# Reshaping a minibinder for an Rrf2 family regulator

The starting design is a 78-residue minibinder with four strands and a helix, and it has no reliably predicted seat on its target, an Rrf2 family transcriptional regulator from unclassified Candidatus Omnitrophota.

Target sequence: MFRLYSKACEYAIRAFLCLADQRNKSNLTAREVCRRARIPESYTRKVFQALVRGKYLGAVPGNGGGYRLLRKPDKVSILEIIQAVDGKYTFERCIMGVSRCSCRRPCLLHSTWEASKKSLLKELNAAHLEDLIRAGNYFSAGKAKS

Starting binder: NPYLDHTIIIEILKKEDVYLVAIFLRDENGEEERLHQLDIKAENLEDVVKESTEIAFELLDIPEEDRKKIEFEFAYLN

Backbone model:
Amino acid sequence: MFRLYSKACEYAIRAFLCLADQRNKSNLTAREVCRRARIPESYTRKVFQALVRGKYLGAVPGNGGGYRLLRKPDKVSILEIIQAVDGKYTFERCIMGVSRCSCRRPCLLHSTWEASKKSLLKELNAAHLEDLIRAGNYFSAGKAKS
Amino acid sequence: NPYLDHTIIIEILKKEDVYLVAIFLRDENGEEERLHQLDIKAENLEDVVKESTEIAFELLDIPEEDRKKIEFEFAYLN
């Protein structure tokens, strides 16, 4: 299956948007963010370390502490988050993955990806996390799944 | 352990002094999820394989006693 970014990136976006939800006016612990955003606890370290390292979140120590946003959703691009979580070189590899490459289409899809990559990265850099809220059926009052 | 019929796929691409690593999970039906990607600075491939394997076990919350039962595929890209 095509996937531009990892499950870790998906969870990082959910964590950010959970903290951006104005109904959550206080700092939230990582555990509470993962509960509200339906993030597996096993991803907690990877997700929060990436977001703190990238200065998207700040850790707040002490009683009532947790995490808070350092960036506004309309100022954070999807591309920024993907690279913060998956690394700055994440788009240097095959988008189809190894198992798909054994399917007899690796050369065509690889060439198509390289030719299209510049335009796609431009779009990911232009898309902001706020746009996911307006378009998102995953982060609004939708049904939990899985 | 729900992953005993799954395969963890680890792609490794060497770029100068950095290894670009992607970790996937493939289910019994062949559907793949990209779990995580990261850049690993290491002197040799053995260290990259060890670190990426440990990360995969952590992300999937695989108990120590089941880890030897998990199927892996490694792809070394140029």

All structures and all effects of sequence changes here are computed, not measured. Each mutant is built on the best design so far, called the reference, and its swaps are kept only if it does better. Target residues are always marked as such; all others are the binder's.

## 1. L59M

Is L59M positive, negative or null for predicted affinity? Negative, most likely. Methionine puts a longer, more flexible side chain on the helix. Neither version settles convincingly on the target, so contacts cannot explain the decline.

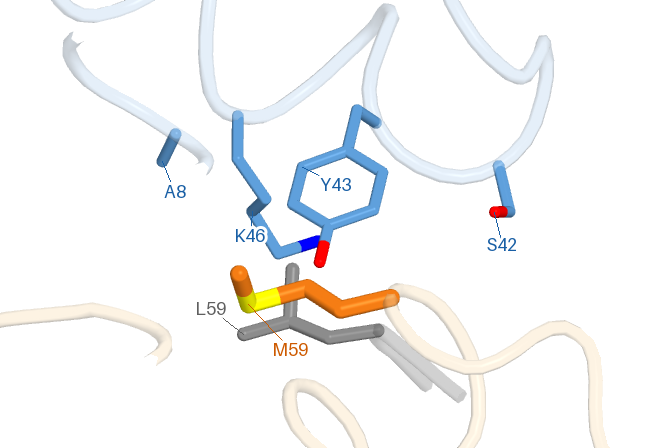
L59M near target A8, S42, Y43 and K46, with the old side chain gray, the new one orange and target residues blue. These views use one predicted model apiece and draw its polar contacts as dashes; a bond that most other predictions lack is treated as absent in the text.

## 2. Q37N

Is predicted binding diminished in the Q37N mutant? No, it is enhanced, and this becomes the reference. The binder now has a defined seat, where N37 on strand 3 hydrogen-bonds to target D86 and T90 and rests against target R93. The shorter amide probably suits the spacing of this polar patch.

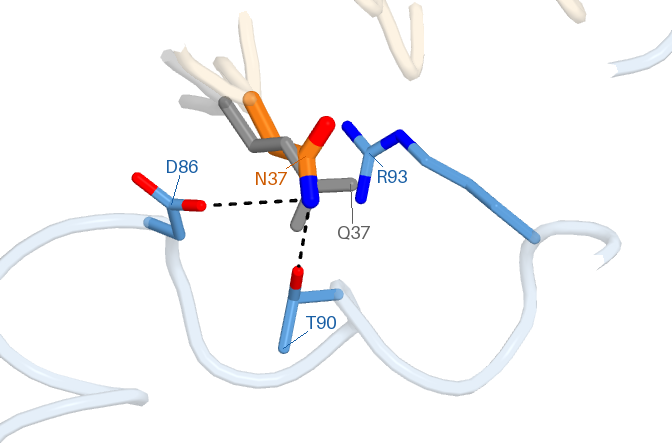
Q37N with target D86, T90 and R93.

## 3. V21F+F24Y+R34K

Which is predicted to bind more strongly, V21F+F24Y+R34K or the reference? The reference, by far. Its V21 backbone bonds to target R93, F24 touches target G97, and R34 bonds to the backbone of target C94 and I95. With these swaps on strands 2 and 3, placement becomes unreliable, though none can be blamed alone.

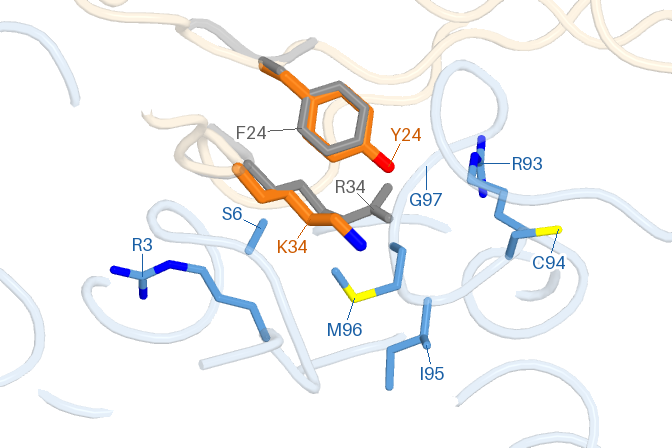
R34K and F24Y laid onto the earlier pose, near target S6, R93, C94, I95 and G97.

## 4. F24Y+A75E+L77V

How would F24Y+A75E+L77V change the modelled interaction? It would weaken it. In the reference, F24 and the loop residue L77 lie against target G97 and V98 respectively, while A75 on strand 4 has no steady partner. The mutant loses its clear seat, perhaps through poorer nonpolar packing.

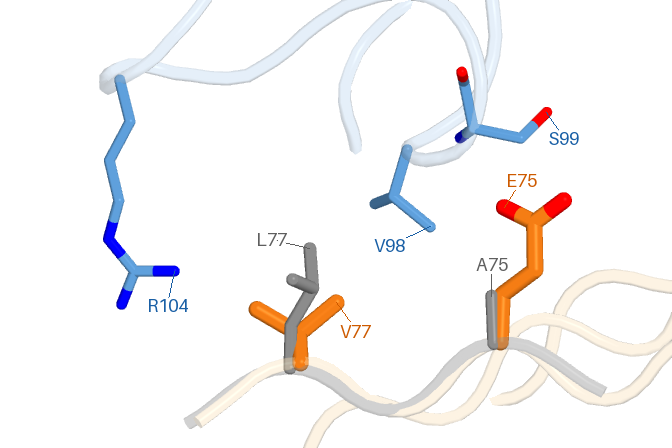
L77V and A75E laid onto the earlier pose, near target V98, S99 and R104.

## 5. D61I

True or false: would D61I cost the binder some predicted binding? True, and a great deal. The loop residue D61 touches target S42, whereas the mutant cannot be placed with confidence. A branched hydrophobic side chain may suit this polar spot poorly.

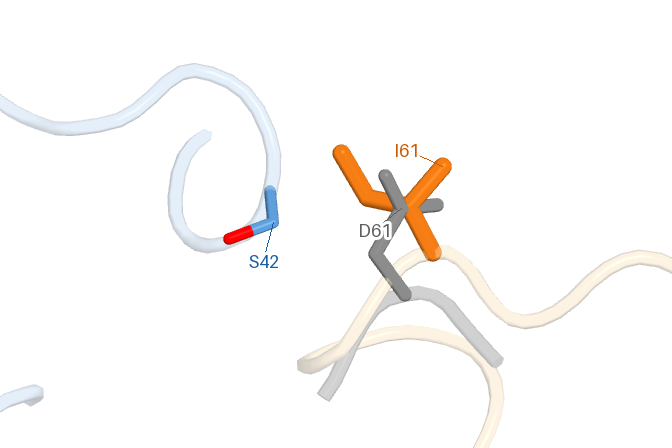
D61I beside target S42.

## 6. R34N

If you tried R34N, what would you anticipate for binding? A large predicted improvement, making this the reference. N34 on strand 3 keeps the contact with target S6 and the backbone pairing with target K7. It gives up arginine's bonds to target C94 and I95, but also removes a positive charge beside target R93, and that relief plausibly outweighs the loss. Elsewhere, F24 reaches target R3 and H36 leaves target D86.

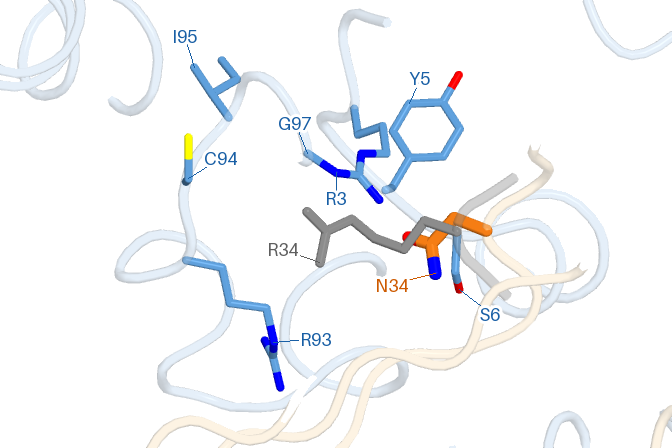
R34N with target R3, S6, R93, C94 and I95.

## 7. K15Y+F24I+Y76D

Is K15Y+F24I+Y76D positive, negative or null for predicted affinity? Strongly positive, and all three swaps join the reference. Y15 on strand 1 lies against target Y89 and E92 as lysine did, now offering a broad ring. I24 only grazes target R3 and R100. On strand 4, D76 makes a backbone hydrogen bond to target R105, where tyrosine had no lasting contact. I9 and E11 also meet target R100, E11 through a salt bridge. The credit cannot be divided among the swaps.

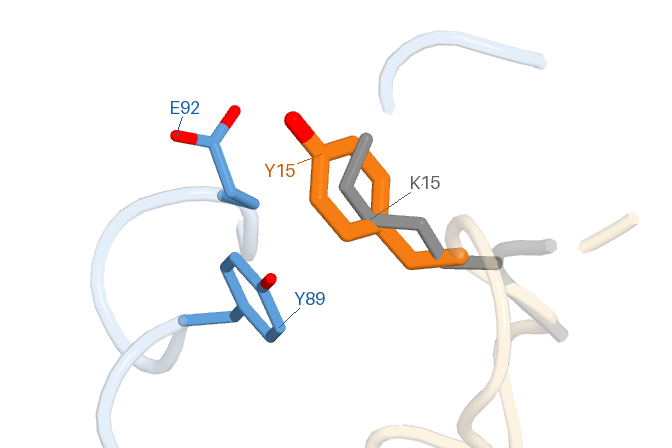
K15Y with target Y89 and E92.

## 8. E11Q+E16D+N78K

Does E11Q+E16D+N78K diminish predicted binding? Yes, it does. On strand 1, neutral Q11 trades salt bridges with target R3 and R100 for a bond to the backbone of target G97. In the loops, D16 and K78 lose hydrogen bonds to target Y89 and R104 respectively. A more positive binder probably suits this arginine-rich region less well.

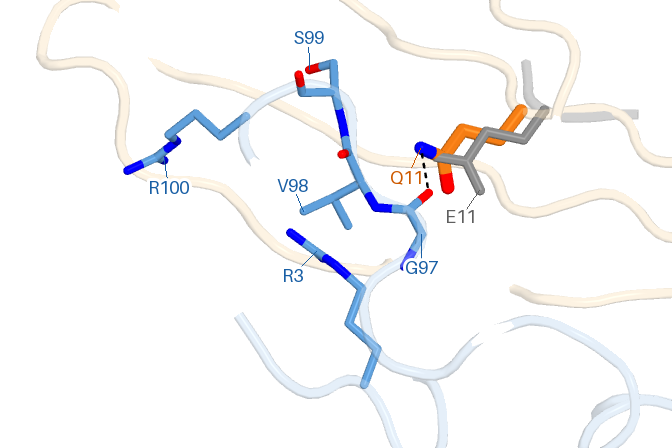
E11Q with target R3, G97 and R100.

## 9. R26Y+E33K+N78Y

Which ranks higher for predicted binding, R26Y+E33K+N78Y or the reference? The reference, by a wide margin. R26Y removes a like charge near target R100, but E33K reverses the charge that pairs with target K7, and N78Y replaces the amide bonded to target R104. No dependable pose remains. The charge reversal is a reasonable suspect, though untested alone.

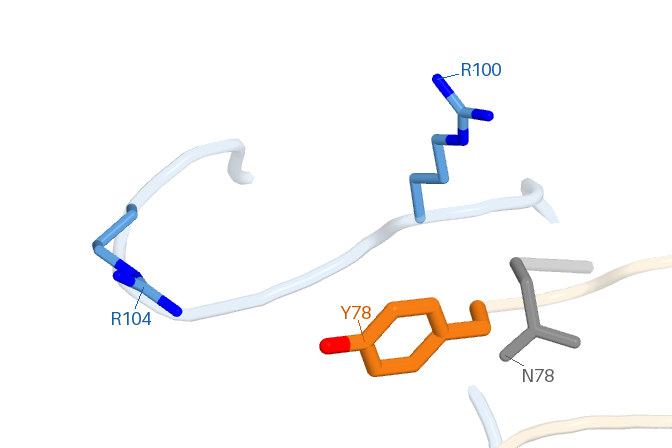
N78Y with target R100 and R104.

## 10. D39L

How would D39L change the modelled interaction? It would weaken it greatly. D39 on strand 3 nestles against target G87 and Y89 and hydrogen-bonds to the backbone of target K88 and Y89. Leucine's side chain cannot accept such bonds, which likely explains why the binder loses its seat.

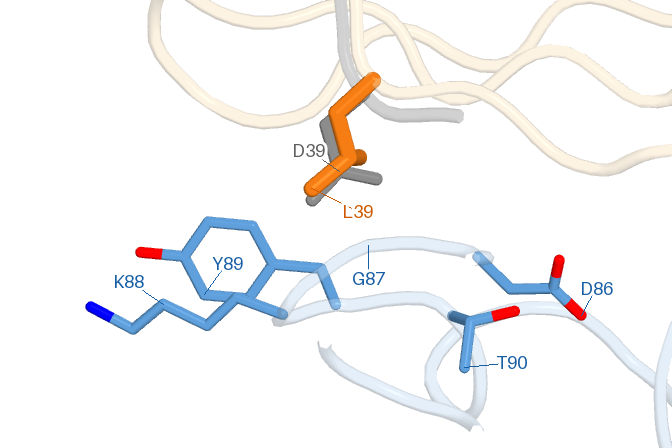
D39L laid onto the earlier pose, near target G87, K88 and Y89.

## 11. V18L

True or false: would V18L cost some predicted binding? False; binding stays about level, so the reference stands. Either side chain on strand 2 leans on target Y89, although L20 loses touch with target E92. The site seems to tolerate a slightly larger hydrophobic group.

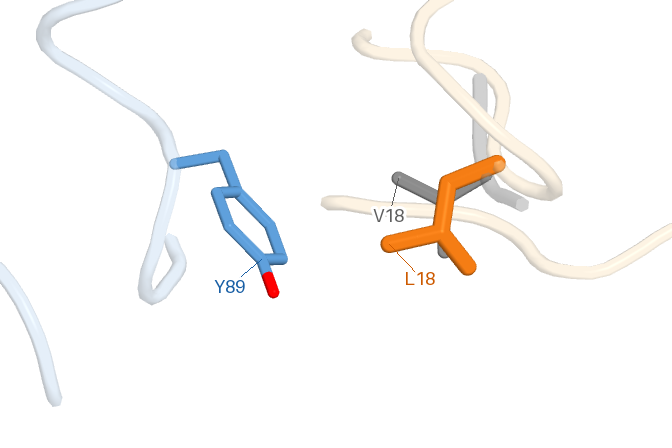
V18L beside target Y89.

## 12. E16Y

What would you anticipate from E16Y? Essentially no change in predicted binding, and the swap is not kept. The hydrogen bond from this loop to target Y89 disappears, and tyrosine finds no regular partner, suggesting that the bond contributes little.

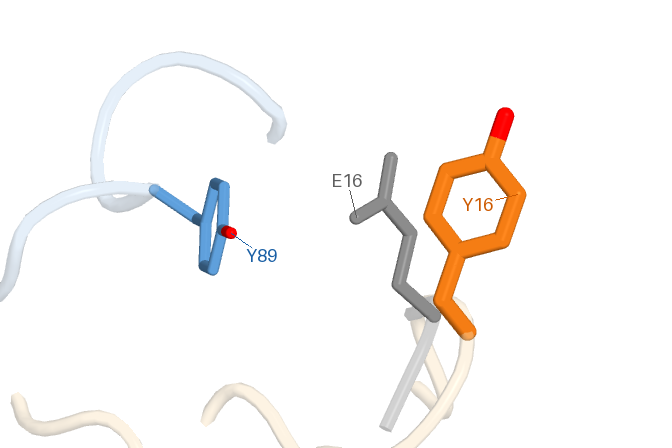
E16Y beside target Y89.

## 13. E58R

Is E58R positive, negative or null for predicted affinity? Strongly negative. E58 on the helix forms a salt bridge with target R45, and the mutant has no trustworthy placement. Arginine presumably turns that attraction into repulsion.

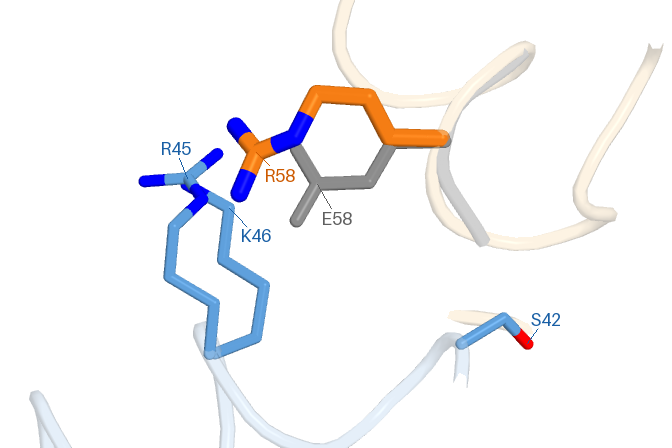
E58R laid onto the earlier pose, near target S42, R45 and K46.

## 14. V18D+L20E+L60V

Is predicted binding diminished in V18D+L20E+L60V? Yes, severely. In the reference, V18 and L20 both press against target Y89. The mutant sits differently: D18 has no steady partner, and E20 engages target Y43 and K46, the latter by a salt bridge. Helix position 60 makes no lasting contact either way. Charging the nonpolar patch on strand 2 probably displaces the binder.

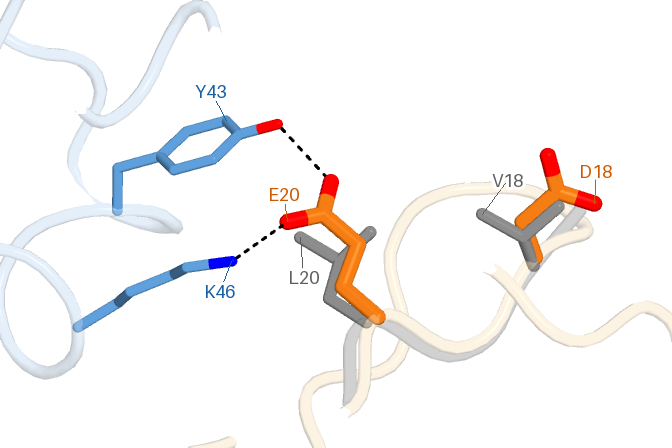
L20E and V18D near target Y43 and K46, with the old binder laid onto the new pose.

## 15. N34Y

Which is expected to bind more strongly, N34Y or the reference? The reference. Tyrosine keeps the contacts with target S6 and K7 and adds target R3 and Y5. However, I9, L13 and K14 let go of target R100, S102 and R104 respectively. The bulky ring may gain local contact at the expense of strand 1.

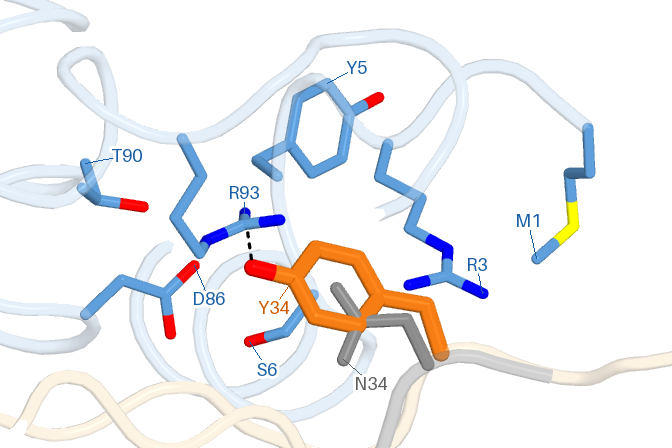
N34Y with target R3, Y5, S6 and R93.

## 16. L20I

How would L20I change the modelled interaction? It likely wouldn't, and L20 stays. Isoleucine still meets target Y89 and E92 and also reaches target R93. L38 gains a backbone bond with target D86, while N37 and A75 lose contact with target R93 and R100 respectively. These shifts appear to cancel.

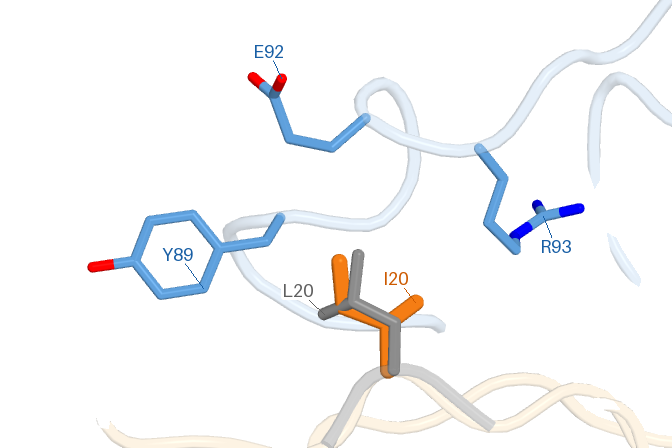
L20I with target Y89, E92 and R93.

## 17. L35D

True or false: would L35D cost predicted binding? True; much is lost. Position 35 on strand 3 keeps its backbone pairing with target A8, and aspartate adds a hydrogen bond to target Y43. Yet I9 and E11 part from target R100, salt bridge included. The new polar contact may pull the binder away from more valuable ones.

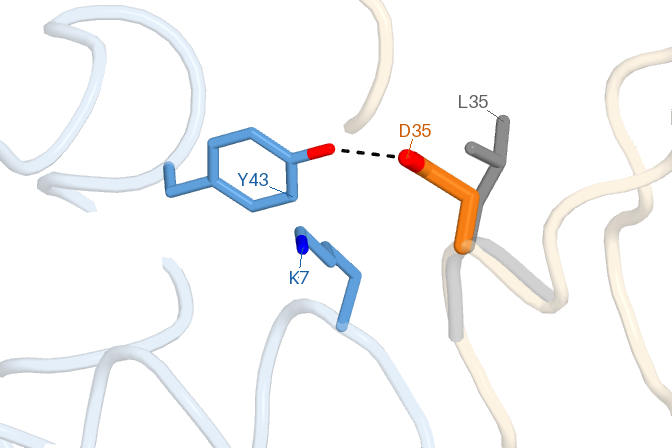
L35D with target K7 and Y43.

## 18. D39N+E58K+L59K

If you tried D39N+E58K+L59K, what would you anticipate? A steep decline in predicted binding. The binder moves, losing D39's bonds to the target backbone, E58's salt bridge with target R45, and L59's packing against target Y43 and K46. N39 merely brushes target A59 and P61, and K59 skims target N63. Lysines facing a positive target helix plausibly contribute to the move.

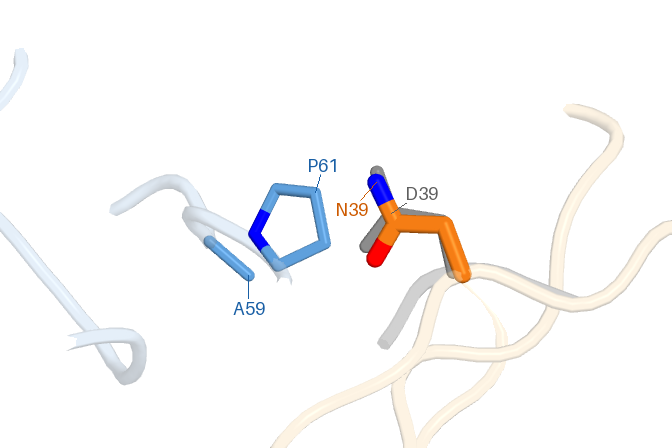
D39N near target A59 and P61, with the old binder laid onto the new pose.

## What this target wants

The best design is mutant 7, carrying K15Y+F24I+R34N+Q37N+Y76D. Its modelled interface is confident, and its predicted binding is far better than the start's.

Final binder: NPYLDHTIIIEILKYEDVYLVAIILRDENGEEENLHNLDIKAENLEDVVKESTEIAFELLDIPEEDRKKIEFEFADLN

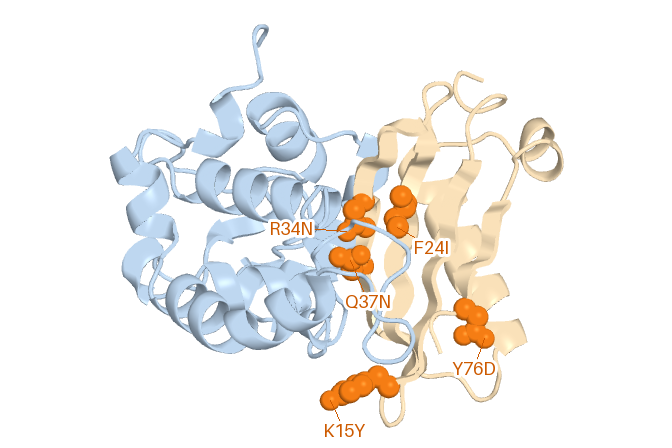
The final complex, with the target pale blue, the binder pale orange and side chains that differ from the start as orange spheres.

The predictions favor an interface built around strand 3. The backbone at positions 34 and 35 pairs with target K7 and A8, with a small neutral amide preferred at 34 and leucine over aspartate at 35. N37 bonds to target D86, and D39 holds the backbone of target K88 and Y89.

They also favor nonpolar side chains at 18 and 20, which join Y15 around target Y89, and acids opposite the target's positive charges: E11 for target R3 and R100, E33 for target K7, and E58 for target R45. Leucine at 59 supplies packing against target Y43 and K46. Position 16 appears tolerant.

The predictions disfavor reversing those acids, putting positive charge or bulk at 34, making D39 or D61 hydrophobic, and charging the patch at 18 and 20. The evidence is firmest where a swap was tried alone, and weaker for 11, 15, 33 and the charged patch, which changed only in combination.